# Editing a minibinder against a Spirosoma SCP2 domain

The target was an SCP2 sterol-binding domain-containing protein from Spirosoma spitsbergense, and the binder was a 77-residue minibinder.

Target sequence: MKTKHTVSQAIEHLQSKLSFQTMNQIQTIFGFHFKDINEDYTLDAQNENGRGWLKGSPAMNQLNATIQVTLTSEDFAKLVFGELNPMAGMATGRMWLKGDFKQALKLDRLLKG

Starting binder: MILHSAKLGRVSVFLIEEDGKVYLVVEVFLDDGKRLISPKMEMTNVKDLTDEEIEELLEEFVREFHEATKKEFGFEN

Co-folded model of the target and the binder:
Amino acid sequence: MKTKHTVSQAIEHLQSKLSFQTMNQIQTIFGFHFKDINEDYTLDAQNENGRGWLKGSPAMNQLNATIQVTLTSEDFAKLVFGELNPMAGMATGRMWLKGDFKQALKLDRLLKG
Amino acid sequence: MILHSAKLGRVSVFLIEEDGKVYLVVEVFLDDGKRLISPKMEMTNVKDLTDEEIEELLEEFVREFHEATKKEFGFEN
């Protein structure tokens, strides 16, 4: 069995890798909902002054997300640590996404840091 | 109703319209003749794009899905 990670560990890992270049490639705001624990996080990557990963939904952080992502906390950790590909997750139904058509492809970029 | 589609190898992506909304759907053909169909994923701001822009984005989607599912399921092609 592989190493288990919590959502907090996964978010901390992503935040440590989040660079100015990565935020420039994203230039939008993502909402994440973890359906198994009913918790939300926000990625504020709207520009170089974005706040990065925030606890709580976009609405709770007074932000407007262009993409909403829903999955389990376990699958989110797998995405972050390279055990699940985001596109494969969408194709198999492990990860559900809605929002702006042009912005949806940017999910892969945010996971690479 | 299917508005646009793209195909690469075992993977097809569709933009479909139902009840005034647009959805992205992914279909993957597996080795044993079975197929996976993703949930419908609602896409917004599609109407703001030209047909050429939509087709370019769908080609990018199908390439990304093809790469990922080939790796995930161990396909050769």
């Amino acid at each position: 069995m592989k190493t288990k990670h919590t959502v907090s560990q996964a978010i901390e890992h992503l935040q440590s890798k989040l660079s100015f270049q990565t935020m420039n490639q994203i230039q939008t705001i993502f909402g994440f909902h973890f359906k198994d624990i009913n918790e939300d996080y926000t990625l504020d990557a709207q520009n170089e002054n974005g706040r990065g990963w925030l606890k709580g939904s976009p609405a709770m952080n007074q932000l407007n997300a262009t993409i909403q992502v829903t999955l389990t906390s376990e699958d989110f950790a797998k995405l972050v640590f390279g055990e699940l590909n985001p596109m494969a997750g969408m194709a198999t139904g492990r990860m559900w996404l809605k929002g702006d058509f042009k912005q949806a492809l940017k999910l892969d970029r945010l996971l690479k840091g | 109703m299917i508005l646009h589609s793209a195909k690469l190898g075992r993977v097809s992506v569709f933009l479909i319209e139902e009840d005034g909304k647009v959805y992205l759907v992914v279909e993957v053909f597996l080795d044993d003749g079975k197929r996976l169909i993703s949930p419908k994923m609602e896409m917004t701001n599609v109407k703001d794009l030209t047909d050429e822009e939509i087709e370019e984005l769908l080609e990018e989607f199908v390439r990304e899905f093809h790469e990922a599912t080939k790796k995930e399921f161990g396909f050769e092609n």

All structures and outcomes here were computed, and none was tested experimentally.

The site on the target comprised a helical patch (M87 to T92), a strand (W96 to D100), the loop residue F101 and a helical stretch carrying K102, A104, L105 and D108. The binder's fifth strand, including M41 to T44, paired with the target strand, while its helix lay across F101, L105 and M87. Below, residues numbered up to 77 belong to the binder and higher numbers to the target. Each mutant was built on the baseline, the best design up to that point.

## L15M/S38I

The predicted consequence of L15M/S38I was greatly weakened binding. Strand residue 15 still touched F101 and loop residue 38 still touched A91, but V26 and F65 lost A91, and P39 lost G93. The bulkier, branched isoleucine may have pushed this edge of the interface apart, though the methionine could have contributed. The starting design remained the baseline.

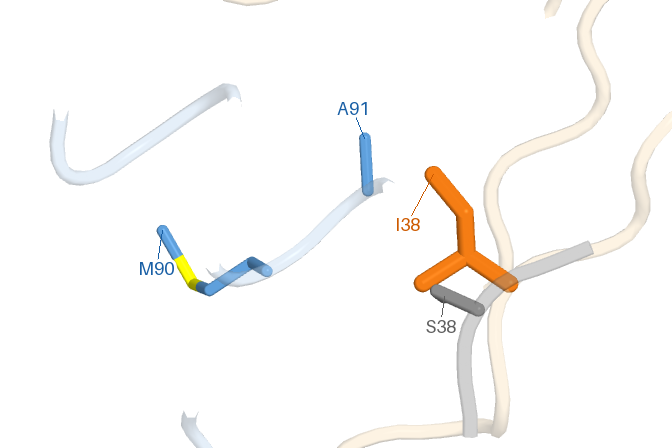
S38I beside target M90 and A91, with the old side chain gray, the new one orange and target residues blue. Dashes in these pictures mark polar contacts in a single prediction; the text counts only contacts that most of the models share.

## M43Q/F61I

The M43Q/F61I mutant was predicted to be a worse binder than the baseline. Q43 added a hydrogen bond to the F101 backbone, but T44 lost its own. In the helix, F61 had covered F101, A104 and L105, whereas I61 only grazed M87 and F101. The new polar contact apparently could not repay the lost packing, and the pair was dropped.

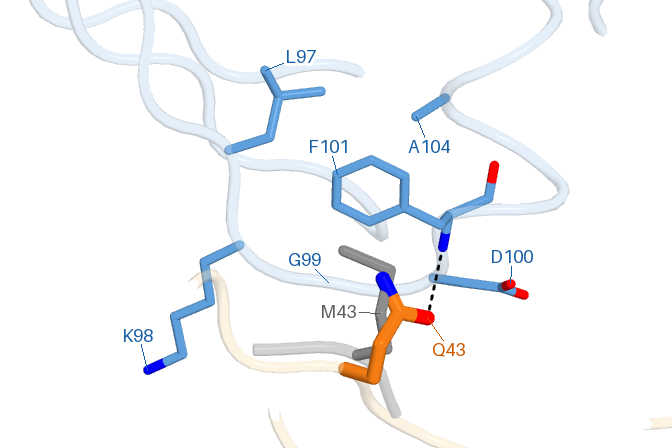
M43Q with target L97 to F101 and A104.

## E42L/I54V

E42L/I54V left modelled binding essentially as it was. Position 42 bonded to G99 through its backbone, which leucine could do as well as glutamate, and helix position 54 was only marginally in touch with F101 either way. A salt bridge appeared between E64 and K112 without evident benefit. Neither edit was kept.

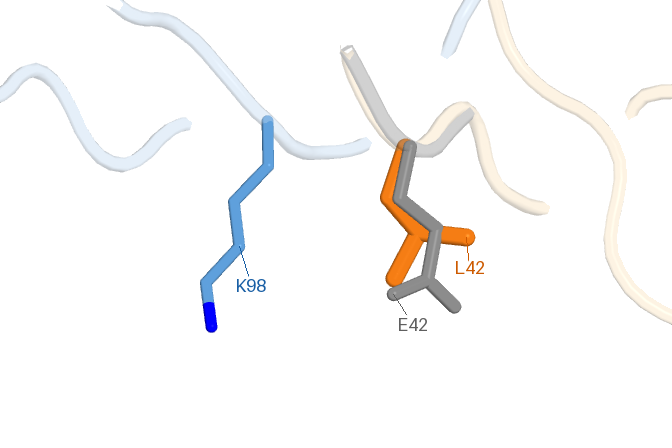
E42L near target K98.

## L15W/E42Y/I54L

With L15W/E42Y/I54L in place, the binder fell far below the baseline in predicted binding. W15 still met F101, Y42 gained packing against K98, and L54 made no lasting contact. However, T44 lost its backbone bond to F101 and N45 lost hold of D100. The larger side chains may have disturbed the end of the strand pairing. All were discarded.

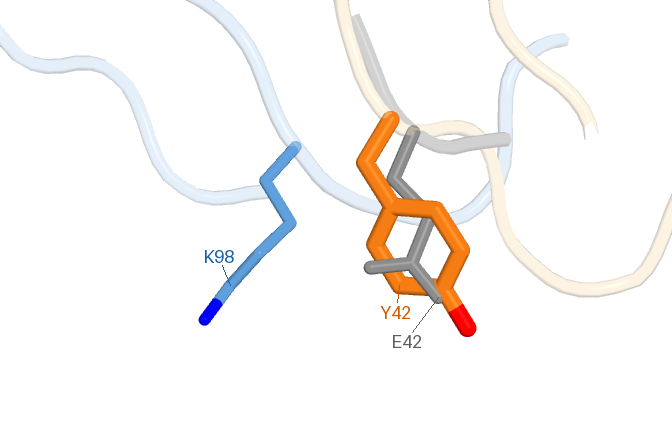
E42Y near target K98.

## V26Y/M41F/F61Q

The binding outlook for V26Y/M41F/F61Q was likely neutral. Y26, on the third strand, reached M90 as well as A91, and F41 added W96 to the methionine's contacts with M90 and L97. Q61 kept only L105, giving up F101 and A104. Gains on the strands may have offset losses on the helix. The baseline stayed unchanged.

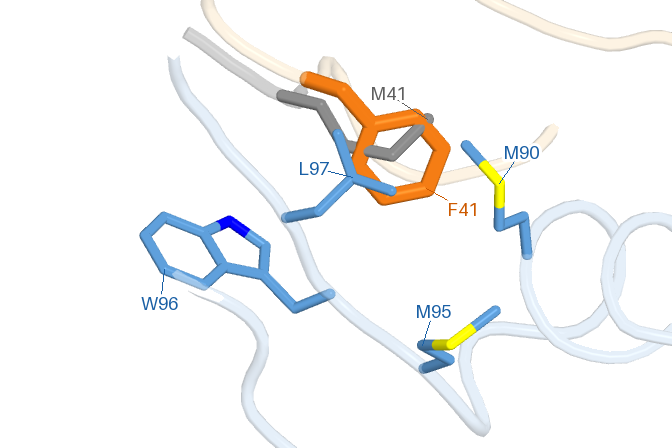
M41F among target M90, M95, W96 and L97.

## M41F/L57T

M41F/L57T was computed to bind more strongly than the baseline. F41 again spanned M90, W96 and L97, this time with F61 intact, and the smaller T57 kept the leucine's helix contacts with F101 and K102. A broad ring plausibly suited the nonpolar surface along the target strand, but neither edit was tried alone. This mutant became the baseline.

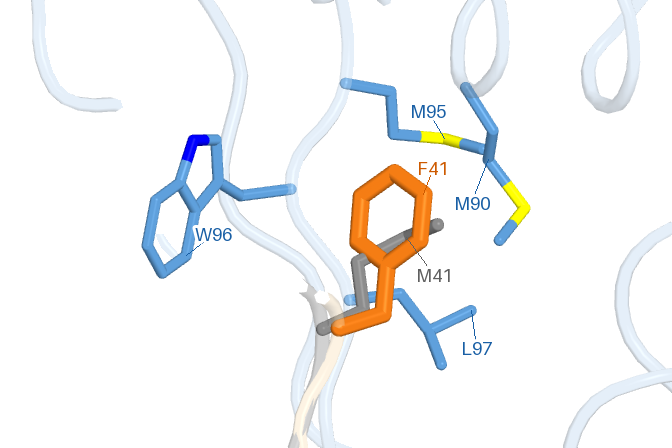
M41F with target M90 and M95 to L97.

## L24Y/T44Q/F65L

L24Y/T44Q/F65L sharply weakened predicted binding. Y24, on the third strand, made firmer contact with M90, but L65 kept only M87 of the phenylalanine's M87, M90 and A91. Q44 preserved the backbone pairing yet lost the side-chain hydrogen bonds to the backbone of G99 and D100. Threonine holds its hydroxyl close to the main chain, a geometry that glutamine probably could not copy. The edits were set aside.

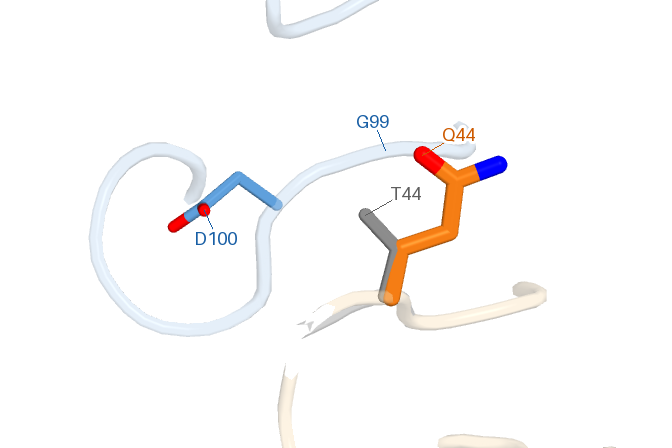
T44Q beside target G99 and D100.

## V46I/F61L/F73Y

V46I/F61L/F73Y was expected to be a poorer binder than the baseline. Loop residue I46 stayed against F101, and Y73 settled onto T92 from the helix. L61 held F101 and L105 but no longer reached M87 or A104, suggesting that leucine filled this space less completely than the ring had. None was carried forward.

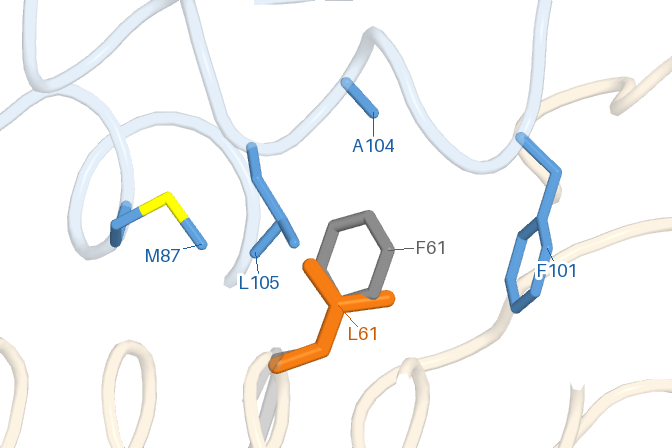
F61L with target M87, F101, A104 and L105.

## E42K/E53D

E42K/E53D made little difference to modelled binding. Reversing the charge at 42 left the backbone bond to G99 intact, even with the positive K98 nearby. Shortening helix residue 53 removed only a faint contact with K102. Neither glutamate seemed to contribute much, and the baseline was retained.

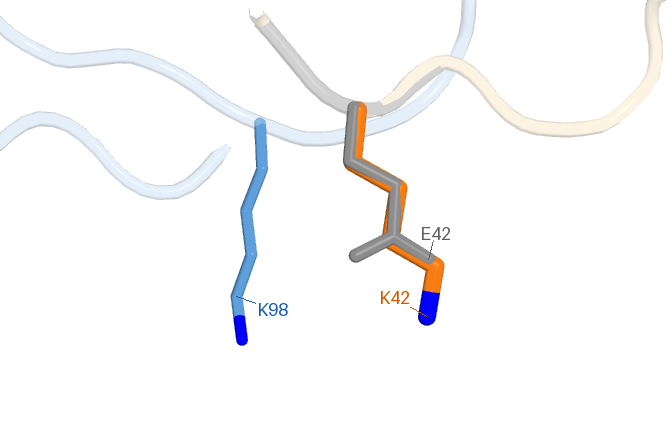
E42K near target K98.

## E42A/F61E/E64S

Carrying E42A/F61E/E64S, the binder underperformed the baseline in the predictions. A42 maintained the strand pairing, and S64 stayed on M87 while removing a negative charge close to D108. E61, however, touched only L105. Placing a carboxylate where a ring had covered M87, F101 and A104 probably cost more than any relief of repulsion returned. The mutant was not kept.

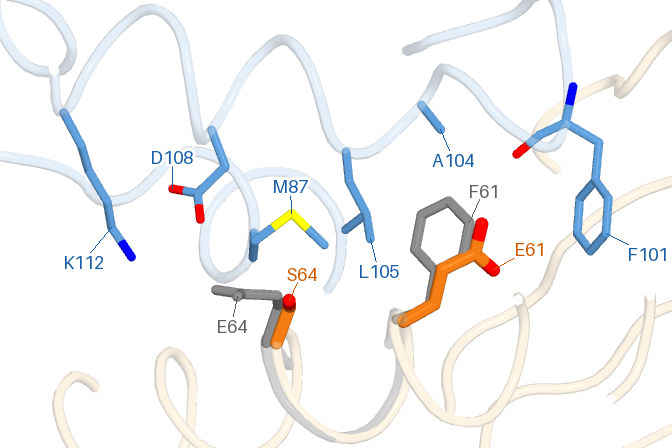
F61E and E64S with target M87, F101, A104, L105, D108 and K112.

## E42D/M43H

The outlook for E42D/M43H was a large predicted loss of binding. D42 gained contact with K98, and H43 bonded to the G99 backbone while still touching F101. Meanwhile, T44 lost its side-chain bonds to G99 and D100. Histidine may have displaced that network, and aspartate is generally a poor strand former. Both were dropped.

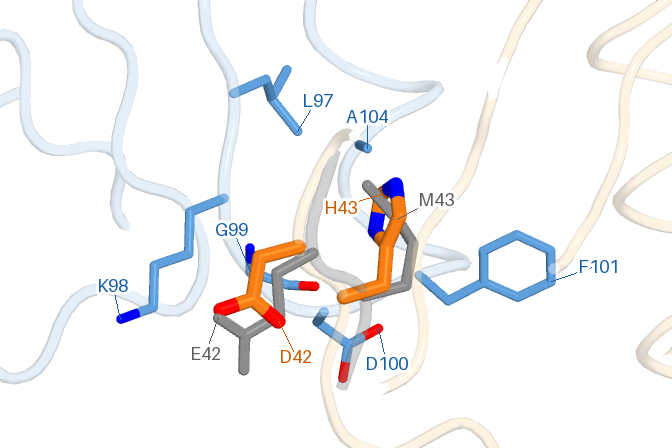
M43H and E42D with target L97 to F101 and A104.

## F41W/L49F/F61A

F41W/L49F/F61A was computed to bind far more weakly than the baseline. W41 traded W96 for packing and a hydrogen bond at M95, and loop residue F49 kept the contacts with F101 and K102. A61 scarcely reached L105 and had no other partner. The space vacated by its ring was a likely cause, although crowding by the enlarged residues was also possible. The baseline stood.

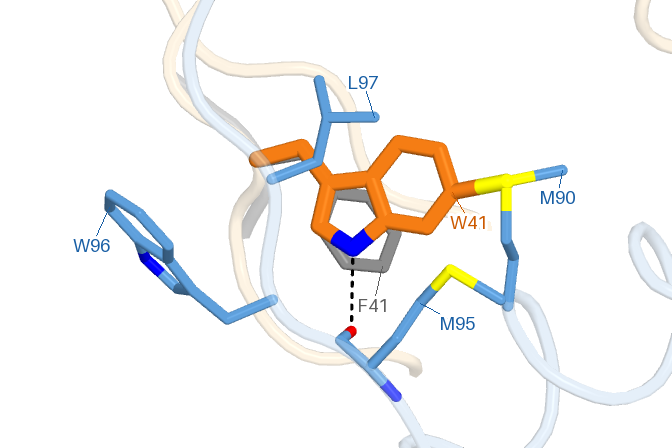
F41W among target M90, M95, W96 and L97.

## S5T/E64L/A68G

The predicted consequence of S5T/E64L/A68G was strengthened binding. Position 5, on the first strand, had no stable target contact before or after. L64 packed against M87 and D108, replacing a glutamate whose charge had sat close to that aspartate. G68 largely withdrew from N85, M87 and A88, while E72 gained a hydrogen bond to the N85 backbone. Exchanging repulsion for packing was a plausible explanation, though the edits were not separated. Together they formed the new baseline.

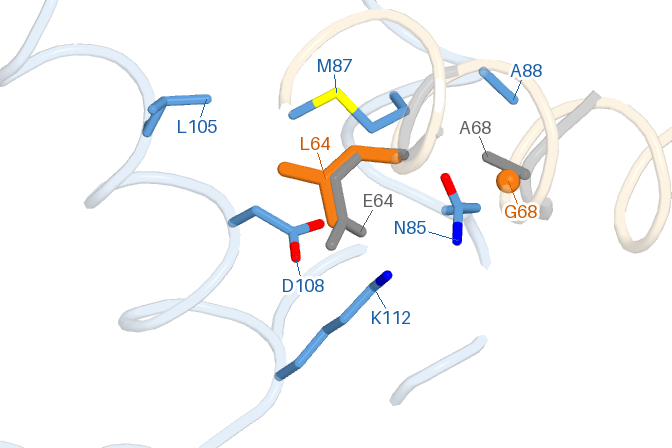
E64L and A68G with target N85, M87, A88, L105, D108 and K112.

## E42M/L64M/F65D

E42M/L64M/F65D gave a worse predicted binder than the baseline. M42 kept its backbone bond, and M64 added L105 to the leucine's contacts. D65 exchanged packing on M87 and M90 for hydrogen bonds to N85, and L36 came away from A91 and T92. Those polar bonds probably did not compensate for uncovering the target methionines. The edits were discarded.

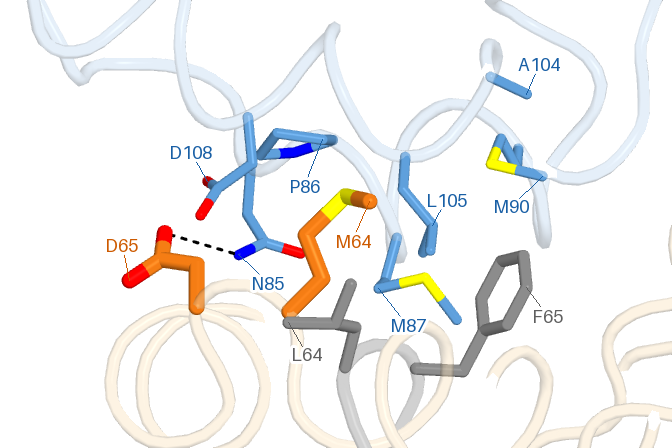
L64M and F65D with target N85, P86, M87, M90, A104, L105 and D108.

## F41V/T44E/E60D

F41V/T44E/E60D weakened modelled binding. V41 no longer reached W96, while D60 stayed against L105. Both E44 and E42 formed salt bridges with K98, but the threonine's side-chain bonds to G99 and D100 were gone. Surface ion pairs compete with water, so they may have been worth less than the contacts surrendered. None of these edits was kept.

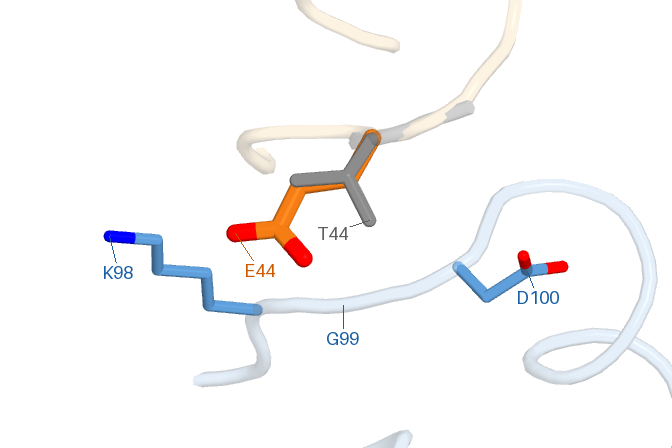
T44E beside target K98, G99 and D100.

## R35H/F61Y/F75Y

With R35H/F61Y/F75Y, the binder roughly matched the baseline in predicted strength. Strand position 35 and loop position 75 made no sustained target contact. Y61 held F101 and L105 and added a hydrogen bond to the F101 backbone, but lost A104, and E72 lost its bond to N85. The changes appeared to balance, and the baseline remained.

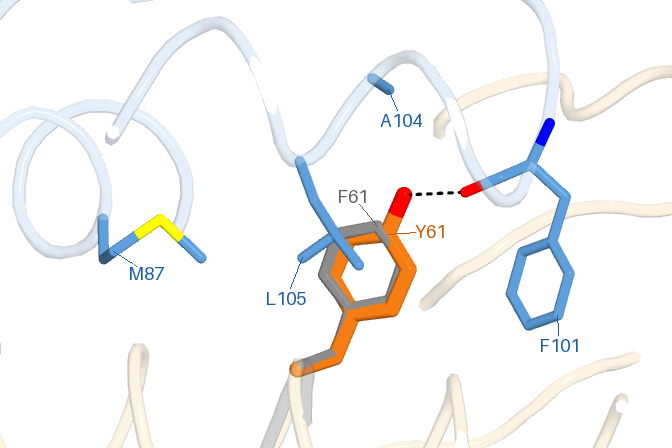
F61Y with target M87, F101, A104 and L105.

## P39M/T57W

The predicted outlook for P39M/T57W was strongly negative. Loop residue 39 moved from G93 to M90 and A91, while L36 and S38 lost their contacts on that target helix. W57 bonded to the F101 backbone but gave up K102. Removing the proline's rigidity or inserting the large indole may have shifted the binder. Both edits were dropped.

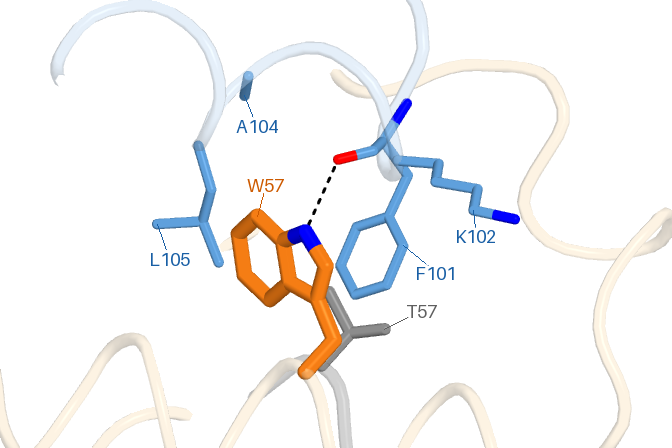
T57W with target F101, K102, A104 and L105.

## F41M/K47E/F61Y

F41M/K47E/F61Y was computed to bind about as strongly as the baseline. M41 lost the packing on W96, although K40 gained a backbone bond to that residue. Loop position 47 had no regular partner, and Y61 again bonded to the F101 backbone. This result cautioned against crediting F41 alone for the earlier gain. The baseline was retained.

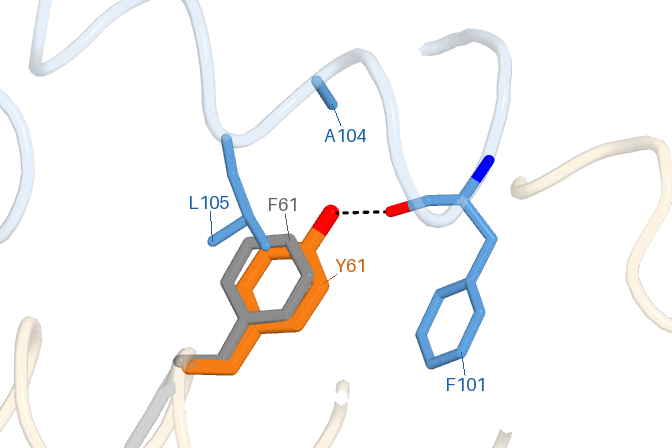
F61Y with target F101, A104 and L105.

## The resulting design

The best design carried S5T/M41F/L57T/E64L/A68G. It was predicted to bind far better than the starting design, and its interface was modelled with confidence.

Final binder: MILHTAKLGRVSVFLIEEDGKVYLVVEVFLDDGKRLISPKFEMTNVKDLTDEEIEETLEEFVRLFHEGTKKEFGFEN

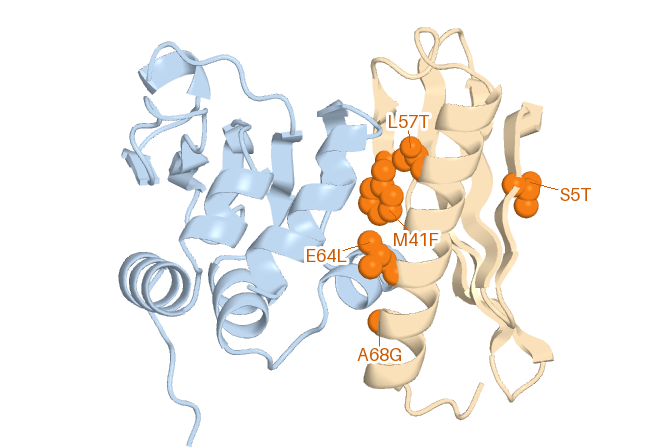
The final complex, with the target pale blue, the binder pale orange and side chains that differ from the start as orange spheres.

## What the predictions favored

Because every mutant combined edits, preferences at single positions remained inferences. The predictions favored a largely nonpolar cradle for target F101, built from binder L15, M43, V46, L49, T57, L58 and F61. Phenylalanine or tyrosine suited position 61. Smaller residues there accompanied weaker predicted binding, except for glutamine, which broke even alongside larger residues at 26 and 41.

Along the target strand, the predictions favored backbone pairing through positions 42 and 44, with threonine at 44 bonding to G99 and D100. Position 42 tolerated leucine or lysine, while 41 suited phenylalanine or methionine against M90 and L97. Over the target's helical patch, they favored F65 on M87 and M90, an uncharged, nonpolar residue at 64 near D108, and the original S38 and P39.

The changes to avoid were polar replacements at 43 and 65, loss of the threonine at 44, and tryptophan at 15, 41 or 57, all of which appeared only in mutants predicted to be weaker. New hydrogen bonds and salt bridges did not rescue mutants that gave up established packing or the hydrogen bonds of T44.